The target is a nuclear transport factor 2 family protein from Bradyrhizobium. Its site combines one face of a helix with a neighboring strand and adjoining loops, where nonpolar side chains lie among several aspartates. All structures and effects on binding described here are predicted by computation, and none has been measured.

Target sequence: MSSFDAMAAALDWLDAYRASDLSIDDLYTVDAQILCGCGGEKAMSGSLKRKSYWRARFIDKPAGDLIDLADCGGEIVAVTYRTPQDVVQATLSFDADSGLISLHRCGPL

Starting minibinder, 66 residues: NPIPRAVALRFLERLHRRHPEAFDRYFALYREEAARKGEPYRVEDFVRFILENDPRYRELYEELAN

In silico complex, binder last:
């Protein structure tokens, strides 16, 4: 049985982010949530809200260099990357059956 | 010789882009080896594992280290 490679999937996610391509939302499950912890947690669930988040994010915080990539176990990967303003960590929880992101938590280091 | 983290990350990104099948294979093997030894996952150790097990990727590493 081949195993799902969440580390490779996280790198694919970062590539889509860097490309500023709204098709990044195709990497999420239908009901996936993005939880932004900066200044009050907001939950963006569903494709419309997630795409609205990504439109703003591509403008405000385009992704630069990868700073760390950590296997947290349980198909969870922490991606630490540079933006023009700061260093951000995204925690991506993958659904192993679909290979898609079911939960994306973003917060400060 | 220790592998600098920045070089290890660039190597993994490049390996994933150029040789995704090799990336997946070595990640699975390294994860099993680290679990067997009771050692935590570290990107530097993952890259060292690849270079020790497959000489074909040593040139890629040297390009990125220099």
């Amino acid at each position: 049985m081949s195993s799902f490679d969440a580390m490779a999937a996280a790198l694919d996610w970062l590539d889509a982010y860097r490309a500023s391509d709204l098709s990044i939302d195709d990497l999420y499950t239908v009901d996936a949530q993005i939880l932004c912890g900066c200044g009050g947690e907001k939950a963006m669930s569903g494709s419309l809200k997630r795409k609205s988040y990504w439109r703003a994010r591509f403008i405000d915080k385009p992704a630069g260099d990868l700073i760390d990539l950590a296997d947290c176990g349980g198909e969870i990967v922490a991606v630490t990357y540079r933006t023009p303003q700061d260093v951000v960590q995204a925690t991506l929880s993958f659904d192993a059956d679909s290979g898609l992101i079911s939960l994306h938590r973003c917060g400060p280091l | 010789n220790p592998i600098p983290r920045a070089v290890a990350l660039r190597f993994l990104e490049r390996l994933h882009r150029r040789h995704p099948e090799a990336f997946d294979r070595y990640f699975a093997l390294y994860r099993e080896e680290a679990a067997r030894k009771g050692e935590p996952y570290r990107v530097e150790d993952f890259v060292r594992f690849i270079l020790e097990n497959d000489p074909r990727y040593r040139e890629l590493y040297e390009e990125l280290a220099n």

In the starting design, the binder's first helix spans both parts of the site. Its R5 forms a salt bridge with target D68, L9 rests against target L66, I67 and D68, and E13 and R17 pair with target R18 and D15, respectively. Binder H16 lies over target A8 and L11 and hydrogen bonds to D12. From the second helix, binder F23, D24 and F27 gather around target D5, with the two rings also reaching M7. Binder Y41, in a loop, meets target M7 and D71, and V43, in the third helix, meets target L69. Every mutation is in the binder, and each variant is made from and compared with the incumbent, the best design so far.

With D24Y, predicted binding is much weaker than for the starting design. The mutation removes a negative charge close to target D5, but the variant cannot be placed reliably on the target. An aromatic ring may be too bulky here, although there are no dependable contacts to confirm this.

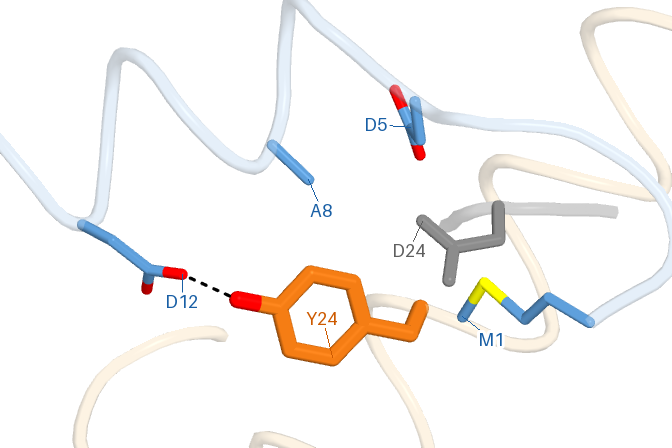
The binder's D24Y mutation, with the old side chain in gray, the new one in orange, and target M1, D5, A8 and D12 in blue. Here and below, any dashes link polar atoms that lie close in one sampled model; the text follows the consensus of the predictions, so the two can differ.

The L9W variant scores far below the incumbent. Leucine fits against target L66, I67 and D68, whereas tryptophan yields no trustworthy bound arrangement. The much larger indole probably cannot be accommodated along this stretch without disturbing its neighbors.

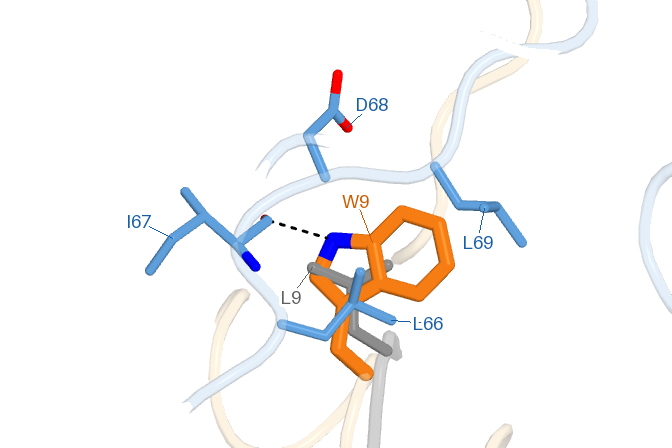
Binder L9W beside target L66, I67, D68 and L69.

F27Y increases predicted affinity. The ring keeps its contacts with target D5 and M7, and the added hydroxyl forms a hydrogen bond to target D71. A carboxylate is a good acceptor for a phenol, so the gain plausibly comes from adding a polar contact while preserving the packing. This variant becomes the incumbent.

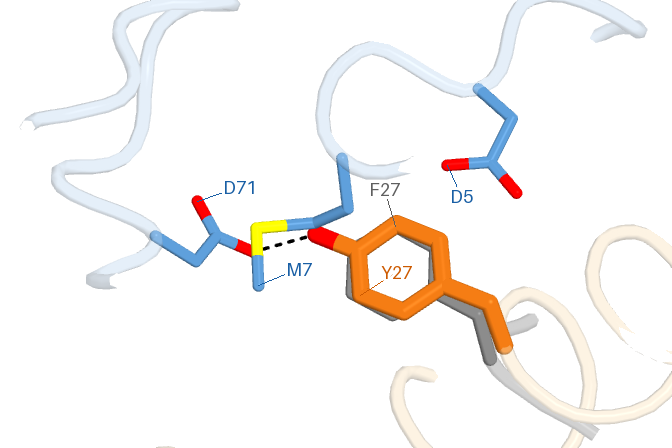
Binder F27Y with target D5, M7 and D71.

Predicted binding is weaker with F23M. The phenylalanine in the binder's second helix covers target D5, M7, A8 and L11, and methionine retains only the contact with A8. A narrow, flexible chain appears to be a poor substitute for a broad ring over this largely nonpolar patch, and F23 stays.

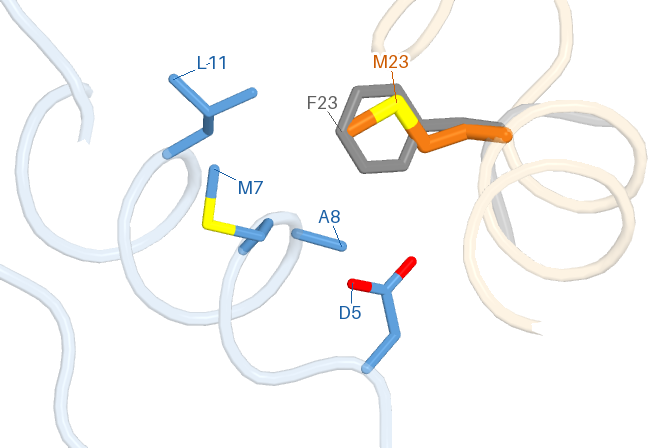
Binder F23M with target D5, M7, A8 and L11.

D24T leaves predicted affinity about the same. Threonine replaces the like-charge pairing with target D5 by a hydrogen bond, and binder Y41 gains a hydrogen bond to the backbone of target L69. However, binder F23 and Y27 lose touch with target D5, as does Y41 with target D71. These changes may offset each other, and the incumbent keeps D24.

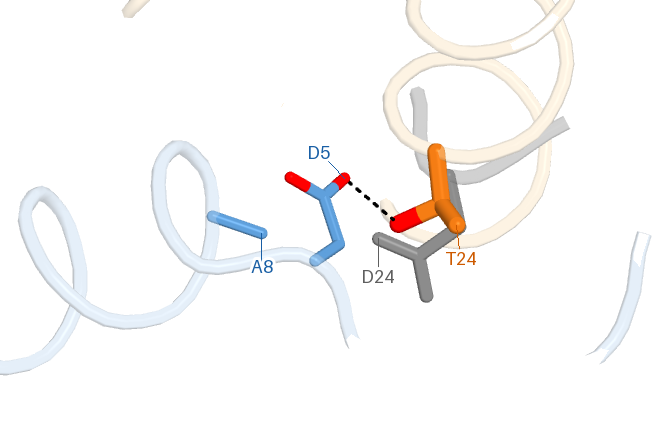
Binder D24T near target D5 and A8.

For Y27K, predicted affinity decreases sharply. Tyrosine lies against target D5 and M7 and bonds to D71, while the lysine variant has no reliably modelled complex. Although a positive charge might seem suited to the nearby aspartates, the result suggests that charge cannot stand in for a side chain that sits well against target M7.

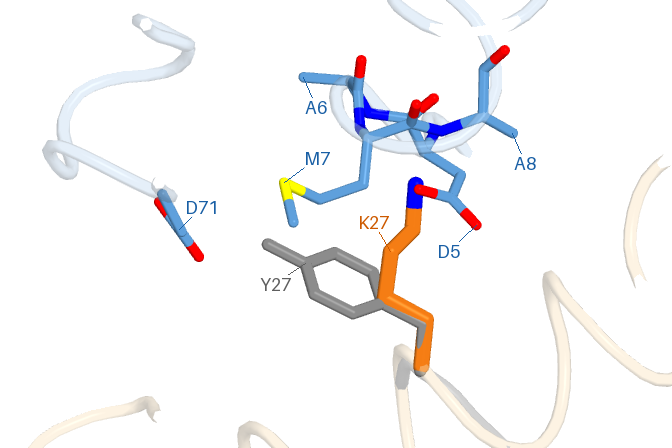
Binder Y27K, laid onto the earlier design's pose, with target D5, A6, M7, A8 and D71.

The R5K variant scores above the incumbent. Arginine and lysine both lie against target D68 and form a salt bridge with it, so the contacts do not explain the difference. K5 is carried forward alongside Y27.

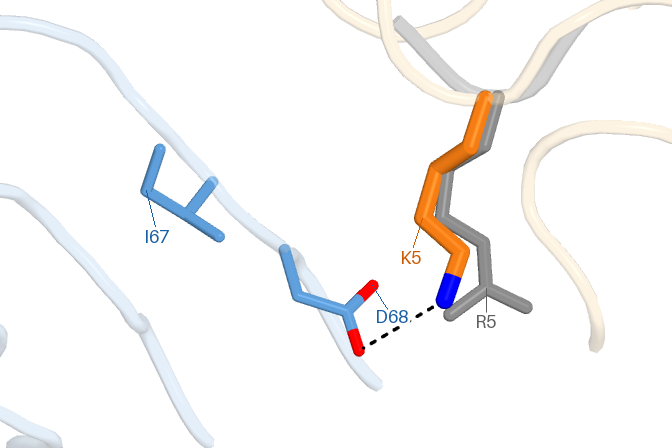
Binder R5K beside target I67 and D68.

Y27F, which restores the starting residue, makes predicted binding weaker. Phenylalanine touches target D5, M7 and D71 but cannot hydrogen bond to the last of these. This agrees with the earlier comparison and supports the inference that the hydroxyl is useful when a ring occupies this position. Y27 is retained.

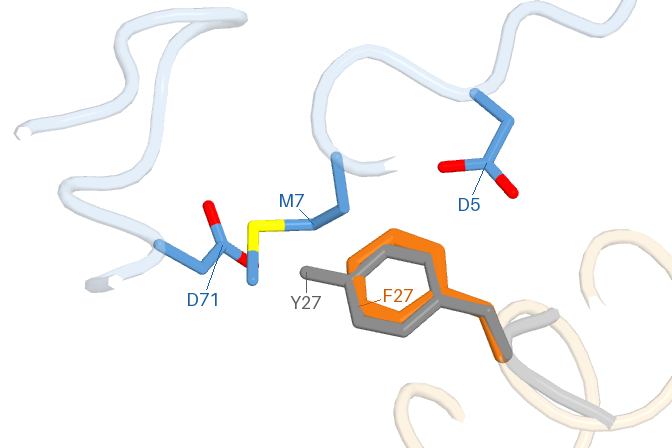
Binder Y27F with target D5, M7 and D71.

When D24T is made in the R5K+F27Y incumbent, predicted affinity increases. Threonine again removes a negative charge next to target D5 and hydrogen bonds to it, and binder F23 and Y27 again give up their contacts with that aspartate. This time binder Y41 loses target M7 but keeps D71. Relief of repulsion is a plausible benefit, but it is also present in the earlier D24T variant, and the contacts do not settle why only this background profits. The incumbent is now R5K+D24T+F27Y.

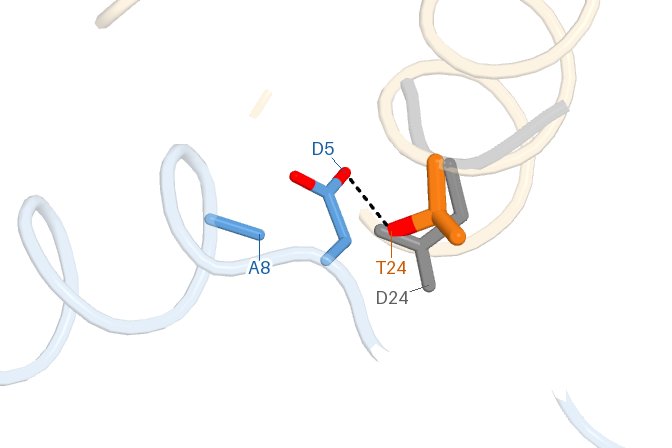
Binder D24T with target D5 and A8.

R14E makes predicted binding much weaker. Neither residue at this position in the first helix has a persistent contact with the target. Elsewhere, binder Y41 gains contacts with target M7, A70 and the backbone of L69, while binder V43 leaves target L69. The charge reversal may be unfavorable near an acidic site or may disturb the binder's own helix, but no direct contact accounts for the loss.

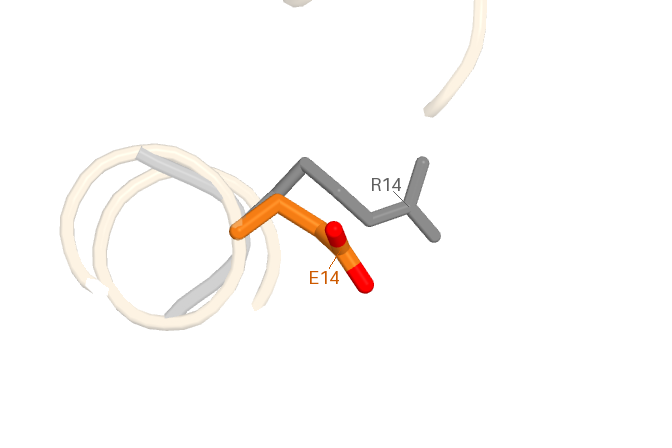
Binder R14E, with no target residue close enough to be drawn.

L9W, made in the current incumbent, scores far below it. Tryptophan contacts target L66, D68 and L69 and hydrogen bonds to the backbone of I67. At the same time, binder K5 loses both its packing and its salt bridge with target D68, and binder Y41 parts from target D71. The large ring seems to make its own contacts at the expense of more valuable ones nearby.

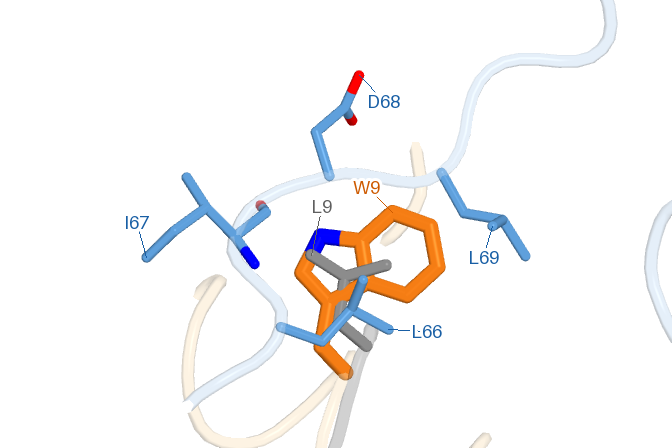
Binder L9W against target L66, I67, D68 and L69.

Predicted affinity is essentially unchanged by Y30F. Neither ring at this position in the second helix steadily engages the target, which is consistent with a hydroxyl that contributes little to the interface. The incumbent keeps Y30.

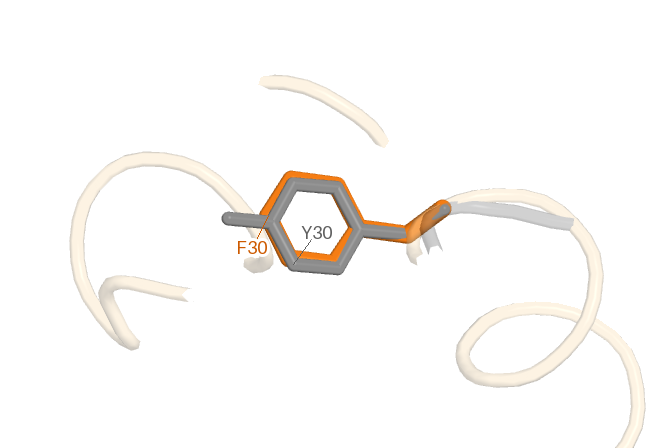
Binder Y30F, with no target residue near enough to appear.

With H16K, predicted affinity decreases greatly. Lysine still touches target A8 and L11, and a salt bridge to target D12 replaces the histidine's hydrogen bond and packing there. Binder Y41 and V43 rearrange as they do with R14E. The compact imidazole may fit between the nonpolar surface and the aspartate in a way that a flexible, charged chain cannot, even with an opposite charge to pair with.

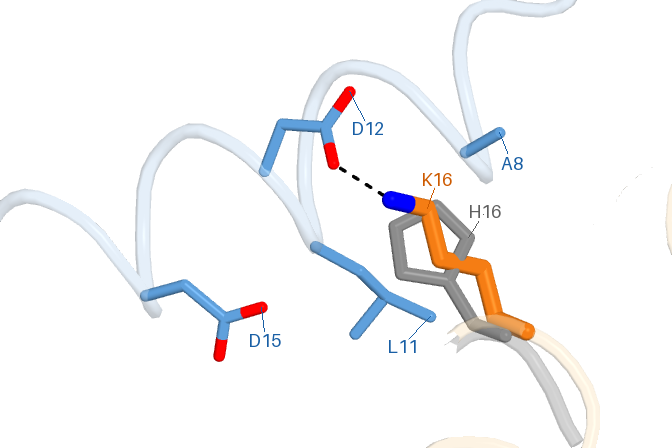
Binder H16K with target A8, L11, D12 and D15.

The L9F variant has much weaker predicted binding. Phenylalanine keeps the leucine's contacts with target L66, I67 and D68 and extends to L69, but binder K5 separates from target D68 and binder V43 from target L69. As with tryptophan, the salt bridge is lost, suggesting that aromatic bulk at position 9 disrupts how the first helix sits on the strand.

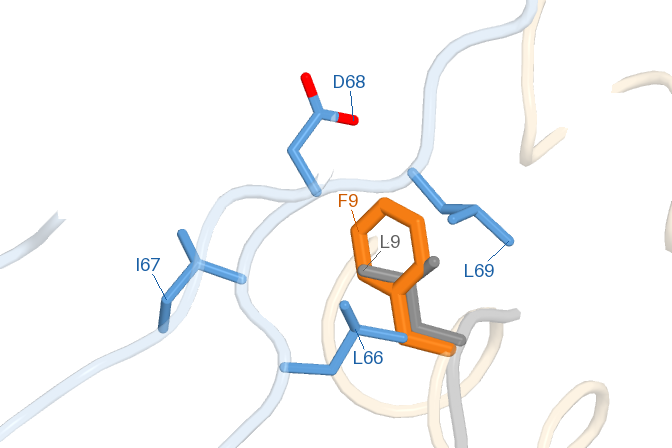
Binder L9F beside target L66, I67, D68 and L69.

K5M scores far below the incumbent. Methionine is similar to lysine in length but uncharged, and it only grazes target I67 and D68, with no salt bridge. Binder Y41 and V43 also shift as they do with R14E. Since arginine and lysine both pair with target D68, the missing positive charge is the likeliest cause.

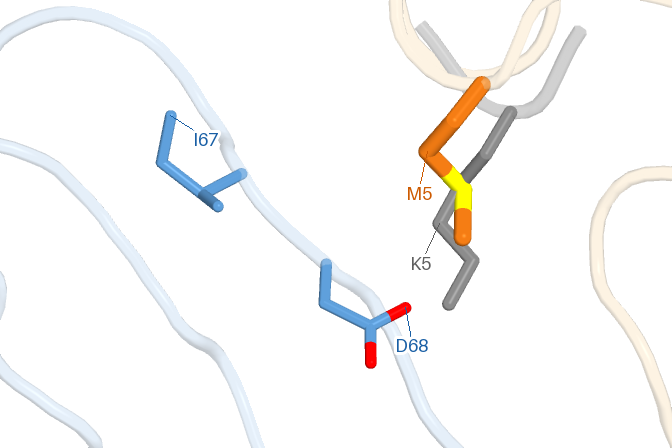
Binder K5M near target I67 and D68.

Y27T scores about level with the incumbent. Threonine gives up the tyrosine's packing and hydrogen bond with target D71, keeps M7 and touches D5. Binder R31 gains a salt bridge with target E75, binder F23 regains target D5 and binder Y41 reaches target A70, while binder V43 loses target L69. The new contacts may compensate for the lost ones, so the tyrosine's hydrogen bond appears helpful but replaceable. The mutation is not carried forward.

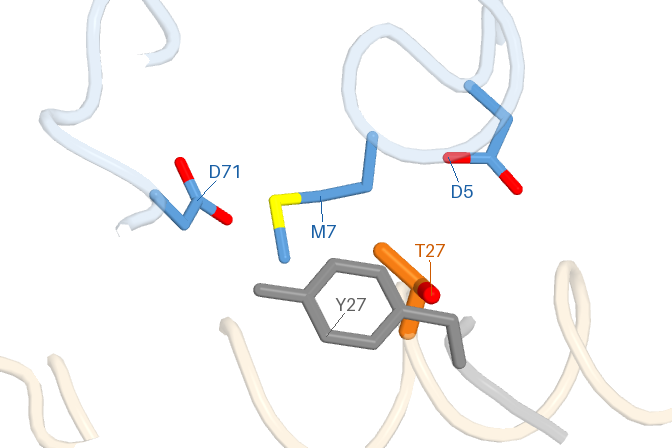
Binder Y27T with target D5, M7 and D71.

The best design overall is R5K+D24T+F27Y. It scores far above the starting design, and its interface is predicted with confidence.

Final sequence: NPIPKAVALRFLERLHRRHPEAFTRYYALYREEAARKGEPYRVEDFVRFILENDPRYRELYEELAN

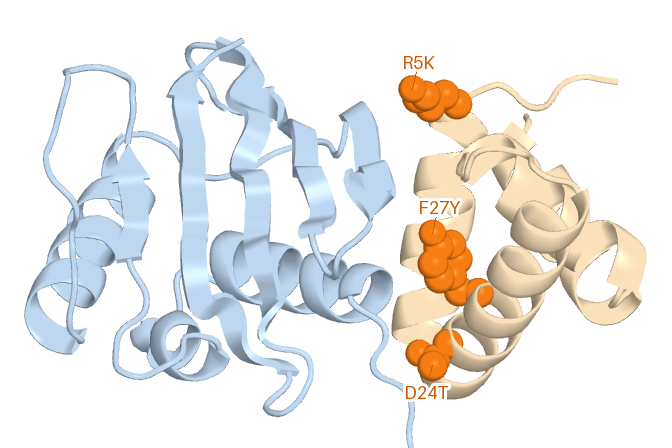
The whole final complex, with the target in pale blue, the binder in pale orange, and the side chains changed by R5K+D24T+F27Y as orange spheres.

The predictions favor a binder that covers this target's nonpolar surface with closely fitting side chains and gives the surrounding aspartates polar partners. Along the strand, they favor a positive charge at binder position 5 for target D68, with lysine ahead of arginine, and leucine at position 9 against target L66, I67 and D68. On the target helix, they favor binder H16 over A8, L11 and D12, and binder F23 over M7, A8 and L11. At binder position 24, small, neutral threonine matches or exceeds aspartate beside target D5, depending on the background. At binder position 27, tyrosine links target M7 and D71 and is preferred to phenylalanine, while threonine does about as well through different contacts. The final interface also includes salt bridges from binder E13, R17 and R31 to target R18, D15 and D71, respectively, and contacts from binder Y41 and V43 to the strand, although no variant tests these positions directly.

The predictions disfavor aromatic bulk at binder position 9, tyrosine at 24, methionine at 5 or 23, and a charge reversal at 14, even though that residue has no steady contact with the target. They also disfavor lysine at binder positions 16 and 27: despite the acidity of the site, an added positive charge does not appear to make up for a poorer fit.